Scientist: The target is a TetR/AcrR family transcriptional regulator C-terminal ligand-binding domain-containing protein from Amycolatopsis.

Target sequence: MGRATVYRHWPRSDQLLLDVMAGADLPLFKDPEAPVRRWLHRQLRQLADELMAPAVAGLSLTLMQSAIWDPEIARRRDESNKAIGERLEAAIRFAVAGGELTIEVDPANLTAMLVGPIVYRTAMQREAASDDMIARLVDGVGTWR

Starting binder: LTQAKKDRMANASLTIQIVPYIKMHLTREEGEPYIDQLWAAENKSKRTGDPKQHARDLERIAAKVRAH

Backbone model:
Amino acid sequence: MGRATVYRHWPRSDQLLLDVMAGADLPLFKDPEAPVRRWLHRQLRQLADELMAPAVAGLSLTLMQSAIWDPEIARRRDESNKAIGERLEAAIRFAVAGGELTIEVDPANLTAMLVGPIVYRTAMQREAASDDMIARLVDGVGTWR
Amino acid sequence: LTQAKKDRMANASLTIQIVPYIKMHLTREEGEPYIDQLWAAENKSKRTGDPKQHARDLERIAAKVRAH
């Protein structure tokens, strides 16, 4: 597809979008706490609850759509995703080292496995994610002590 | 999440949608003045802390863009 050939670089608009995105960032998986199982459930609970707000869901979906067409937005998406994944992996490694968790999935897939279903249920289906759904997502990471 | 924070996120979403519409439908010469107006609205919002006025400014700019 010729997205790169139709992209027009307008420096002032690129800076505006980056400034707007920086002000709207959400702090997913920051500041892990033991026990990690409870912290992870709380992080996903908060994400699910926030995504039920139309403004939050709308911004999330707008950024996803814009990143398909705009290379600068895509680069920022990749940076954000990398940071989120690193924070989650660090928390999971801490839980494993402490004997809290025996991991049973590839760590590279964890963010998609945990966050994807919540985004689909809330932002796309416009339904609340139940505590049971979140618990089953967390349990899917592995065996928790 | 406060209502003011929700309003600011809605305004961010509007800005992110308006910019690519401008770039897709207007030449750079035609569109740059609207980008300048979007910057002015953003800066005004930061000075005033008034997200409802920001939303009204964004809707006014969007209407001008659509009428171009």

All structures and effects of substitutions discussed here are computed, not measured.

The first design is I16->Q. In the binder's first helix, I16 rests against target L17, V20, T62 and L63. Is predicted binding improved?

Colleague: No, it regresses, and the model cannot place the binder confidently. A polar amide probably suits this largely hydrophobic patch poorly.

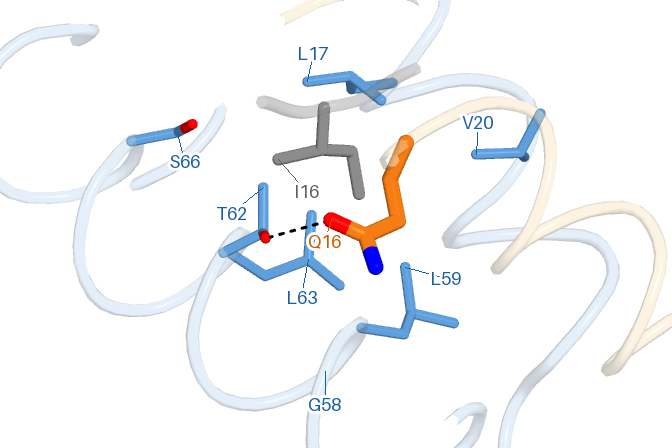
Binder I16->Q near target L17, V20, T62 and L63, with the old side chain gray, the new one orange and target residues blue. Only one of the repeated predictions is pictured each time, with dashes for its possible hydrogen bonds; only those that persist from model to model count as bonds in the text.

Scientist: The binder's terminal L1 lies against target E50. Would L1->R mature the predicted affinity?

Colleague: No, it erodes it. Arginine finds no stable partner despite the nearby acid, and binder M9 loses target L26. Leucine may help seat this end.

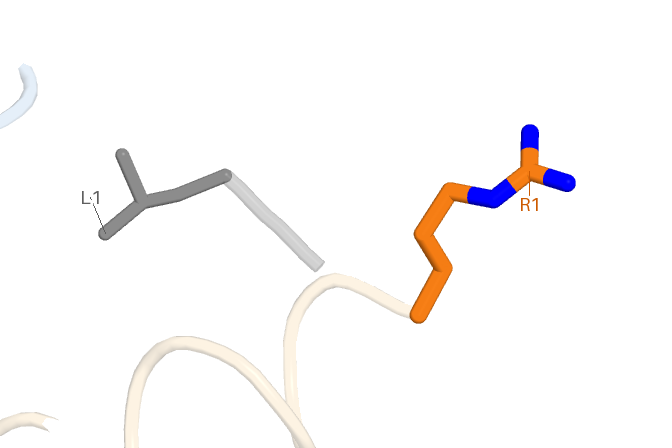
Binder L1->R, with the old binder overlaid on the new pose and no target residue near enough to draw.

Scientist: I22, in the first helix, contacts target W10. Is it true that I22->N is expected to bind more poorly?

Colleague: Yes, much more poorly, with no reliable placement. Asparagine likely offers too little nonpolar surface to the tryptophan ring.

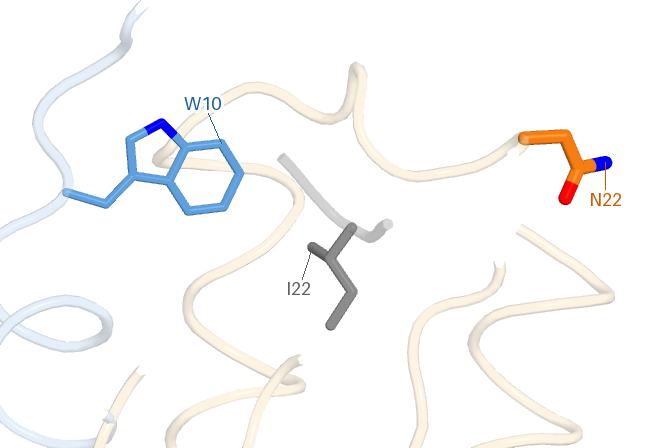
Binder I22->N overlaid on the earlier pose, beside target W10.

Scientist: T15, on that same helix, touches target L16. Does T15->W improve modelled binding?

Colleague: No, it is a regression. Tryptophan reaches target L16 and V20, and salt bridges form elsewhere, but binder L38 loses target L16 and binder L1 loses target E50. The bulky ring may disturb the fit.

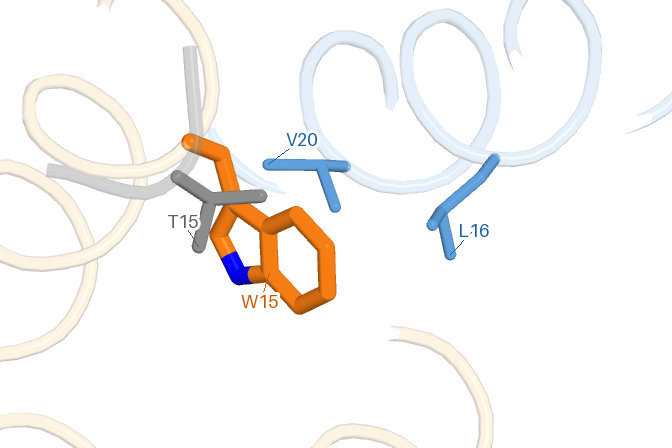
Binder T15->W beside target L16 and V20.

Scientist: Binder S13, also in the first helix, sits against target L59. Is S13->Y predicted to mature affinity?

Colleague: No, affinity stays flat. Tyrosine keeps target L59 and adds G58, so there seems to be room for a ring but little reward.

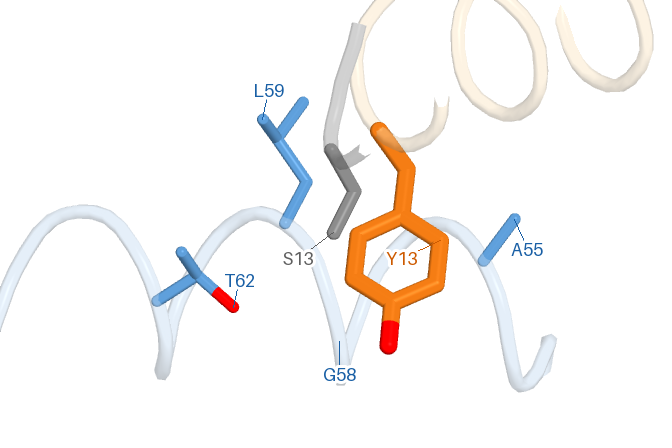
Binder S13->Y near target G58 and L59.

Scientist: In the binder's second helix, L38 leans on target L16. Should we expect L38->R to bind more weakly?

Colleague: Yes, far more weakly, and the predicted arrangement becomes uncertain. Putting a charge against that leucine is probably costly.

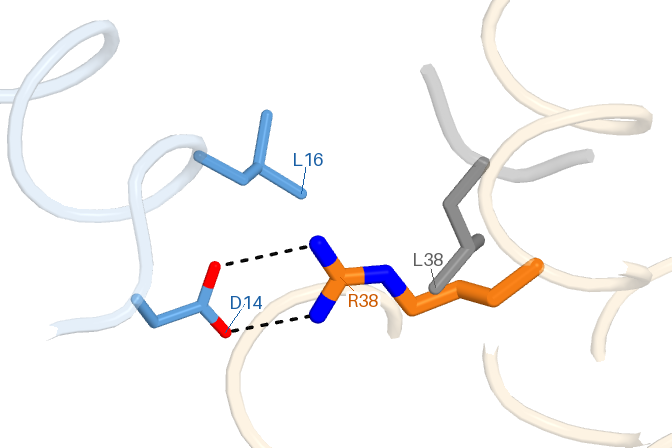
Binder L38->R near target D14 and L16.

Scientist: The first helix's K23 hydrogen-bonds to the target's R8 backbone, lies against W10 and forms a salt bridge with D14. Does K23->G improve predicted binding?

Colleague: No, it is neither better nor worse. Glycine merely grazes target Y7 and R8. Perhaps the lysine's interactions barely repay the cost of pulling it from water.

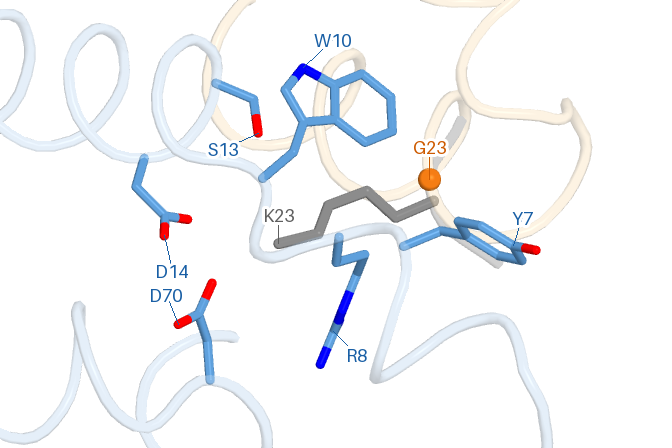
Binder K23->G near target Y7, R8, W10 and D14.

Scientist: Binder P20 lies in the first helix without a lasting target contact. Would P20->R mature the computed affinity?

Colleague: Yes, greatly, and this becomes the baseline. Arginine only brushes target Y7, Q65, S66 and W69. Elsewhere, binder S13 gains a hydrogen bond to the target's L59 backbone and binder K23 pairs with target D70, while binder W39 loses its packing against target R12. Removing a helix-distorting proline may matter more than arginine's own contacts.

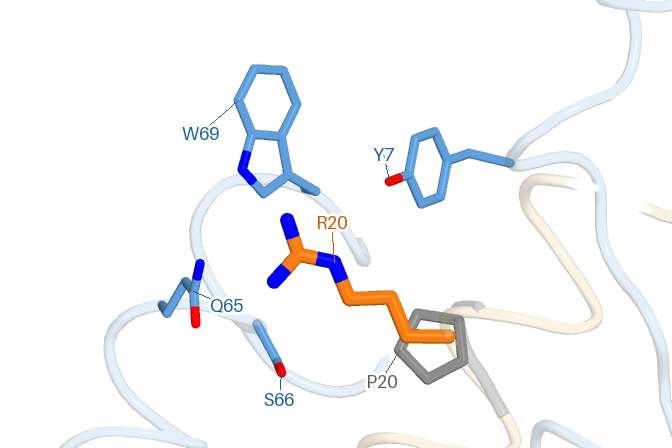
Binder P20->R near target Y7, Q65, S66 and W69.

Scientist: E42, in the second helix, touches target L16 and sits near the like-charged D19. Is E42->Y predicted to bind more poorly than the baseline?

Colleague: No, it binds more strongly in the model and is carried forward. Tyrosine covers target L16, D19 and V20 and hydrogen-bonds to the D19 backbone. Binder Q17 also bonds to target T62, though binder W39 and K46 lose target D19. Less repulsion and more packing probably both help.

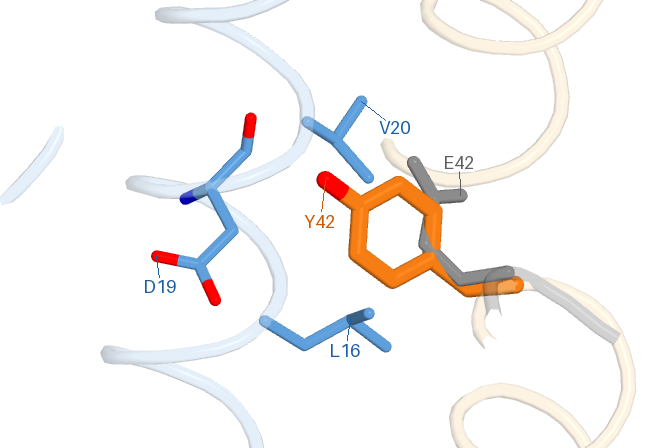
Binder E42->Y beside target L16, D19 and V20.

Scientist: Binder I16 now contacts target L17, T62 and L63. Does I16->E improve expected binding?

Colleague: No, it is a large regression. Of those partners, glutamate retains only L17, and binder S13 and Q17 lose their hydrogen bonds to the target. The patch likely resists burying a charge.

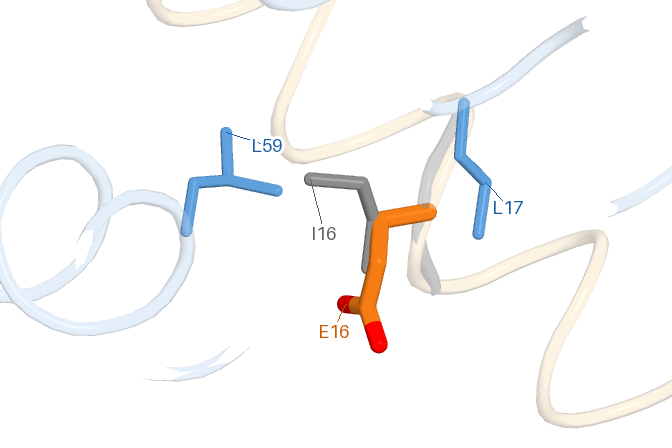
Binder I16->E near target L17 and L59, with the old binder overlaid on the new pose.

Scientist: The second helix's W39 hydrogen-bonds to the target's R12 backbone and rests on Q15 and L16. Would W39->R mature predicted affinity?

Colleague: No, it stays level. Arginine keeps target L16 and forms a salt bridge with D19, which may offset the lost ring contacts and binder Q17's lost hydrogen bond.

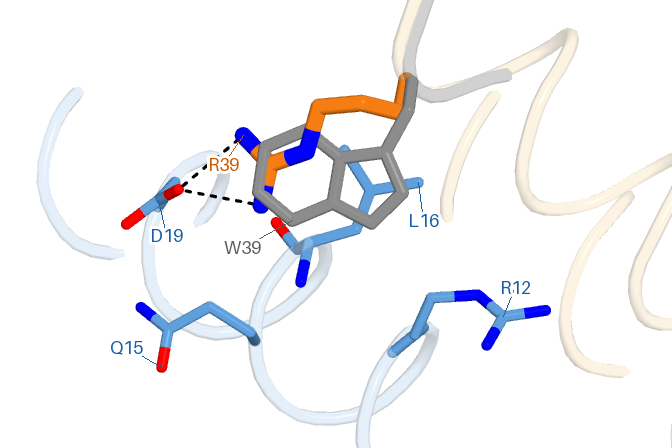
Binder W39->R near target R12, Q15, L16 and D19.

Scientist: E32, on the same helix, makes a salt bridge with target R12. Is E32->D expected to weaken binding?

Colleague: No, predicted binding is comparable. Aspartate preserves the bridge, nestles against target R12 and hydrogen-bonds to W10. Either acid seems to serve.

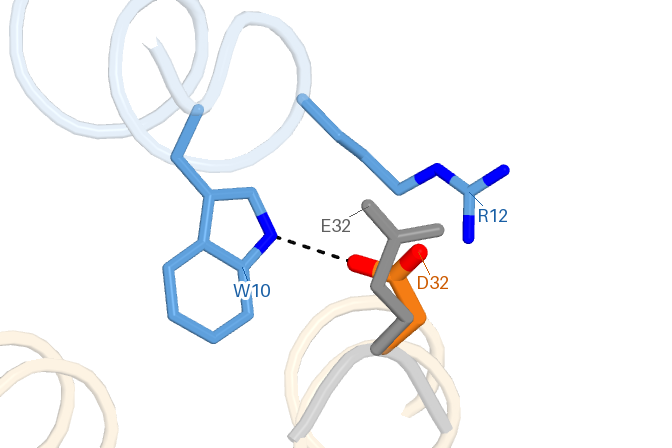
Binder E32->D beside target W10 and R12.

Scientist: Back at binder I16, against target L17, T62 and L63, does I16->V improve modelled binding?

Colleague: No, it regresses. Valine keeps target L17 and T62 but misses L63, and binder Q17 loses its bond to T62. Taken with glutamine and glutamate, this suggests the site needs both nonpolar character and reach.

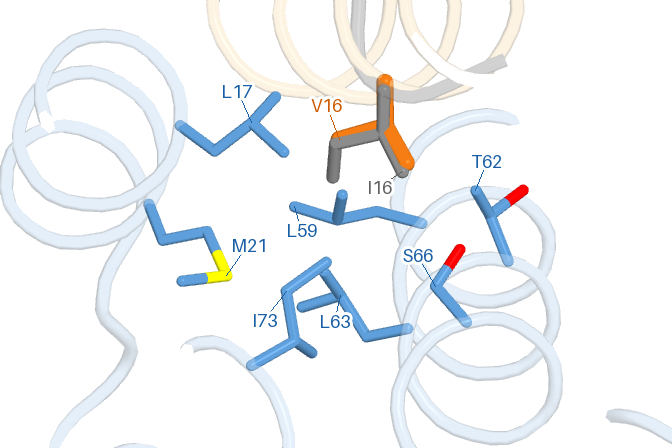
Binder I16->V near target L17, T62 and L63.

Scientist: Early in the first helix, K6 touches target A53. Would K6->L count as affinity-maturing in the predictions?

Colleague: Yes, and it joins the baseline. Leucine settles against target A55 instead, and binder R20 now lies against target W69. A nonpolar side chain plausibly suits these alanines better than a charged one.

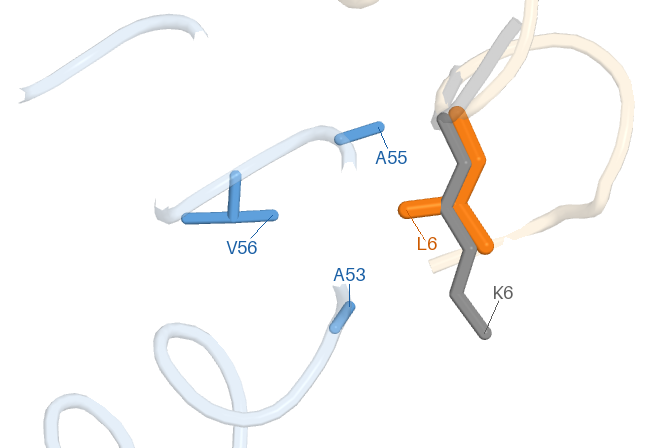
Binder K6->L near target A53, A55 and V56.

Scientist: Binder Y42 covers target L16, D19 and V20. Is it true that Y42->H is predicted to bind less well?

Colleague: Yes. Histidine still touches target L16 and V20 and hydrogen-bonds to D19, but distant binder K5 loses target G23, A24 and D25. The smaller, more polar ring may support the pose less well.

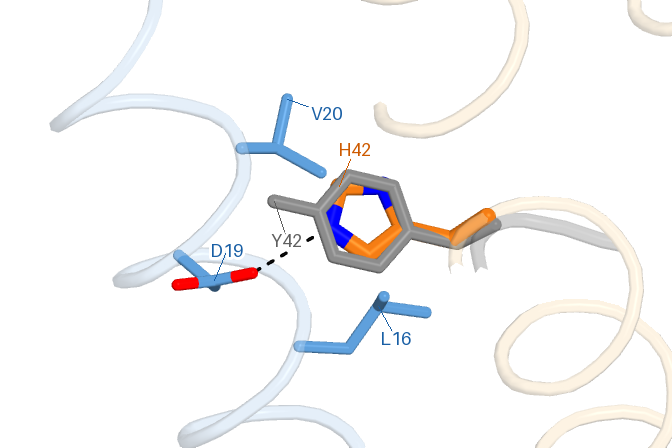
Binder Y42->H beside target L16, D19 and V20.

Scientist: Returning to binder I22, against target W10, does I22->M improve computed binding?

Colleague: No, it is about equal. Methionine keeps that contact, apparently supplying the nonpolar surface that asparagine lacks.

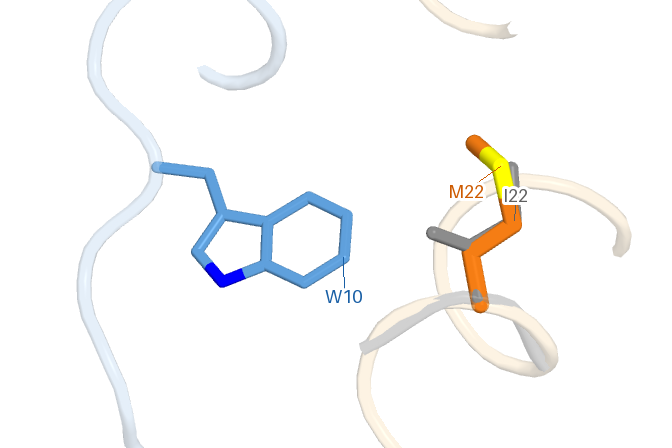
Binder I22->M beside target W10.

Scientist: G31, in the second helix, only skims target W10. Would G31->Y mature predicted affinity?

Colleague: No, it is essentially unchanged. Tyrosine makes no persistent contact. Binder I22 and K23 lose target W10, and K23 trades target D70 for target S13, while binder R20 gains target S66. The contacts don't explain why losing that tryptophan packing costs so little here.

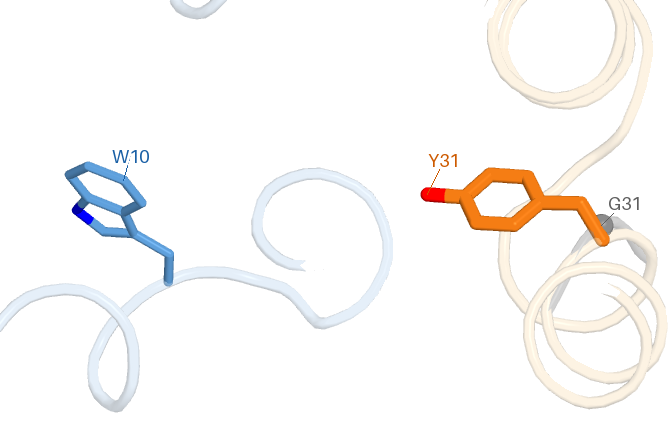
Binder G31->Y near target W10.

Scientist: Which design is best overall?

Colleague: The one combining K6->L, P20->R and E42->Y. It is predicted to bind far better than the start, with a confidently modelled interface.

Its sequence is: LTQAKLDRMANASLTIQIVRYIKMHLTREEGEPYIDQLWAAYNKSKRTGDPKQHARDLERIAAKVRAH

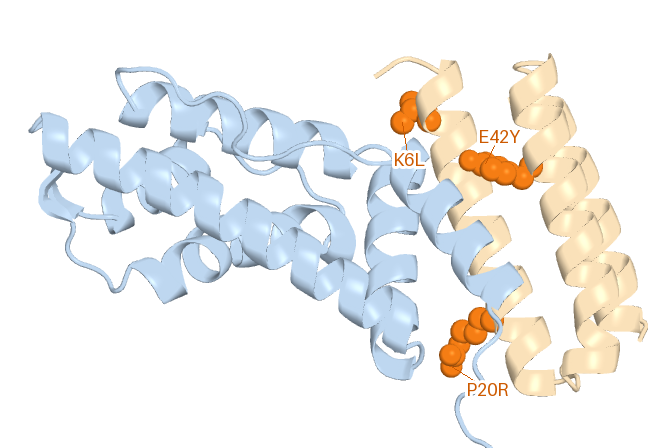
The final complex, with the target pale blue, the binder pale orange and side chains that differ from the start as orange spheres.

Scientist: What does this target want from a binder?

Colleague: The predictions favor a nonpolar face spanning both helices. On the binder, that means isoleucine at 16 for target L17, T62 and L63, isoleucine or methionine at 22 for target W10, and leucine at 38 with tyrosine at 42 around target L16. They also favor leucines at binder positions 1 and 6, and arginine over proline at 20. Binder positions 13, 23, 31, 32 and 39 tolerate the substitutions tried.

They disfavor polar or charged replacements at binder 16, 22 and 38, a shorter side chain at 16, arginine at 1, tryptophan at 15, and glutamate or histidine at 42 beside target D19.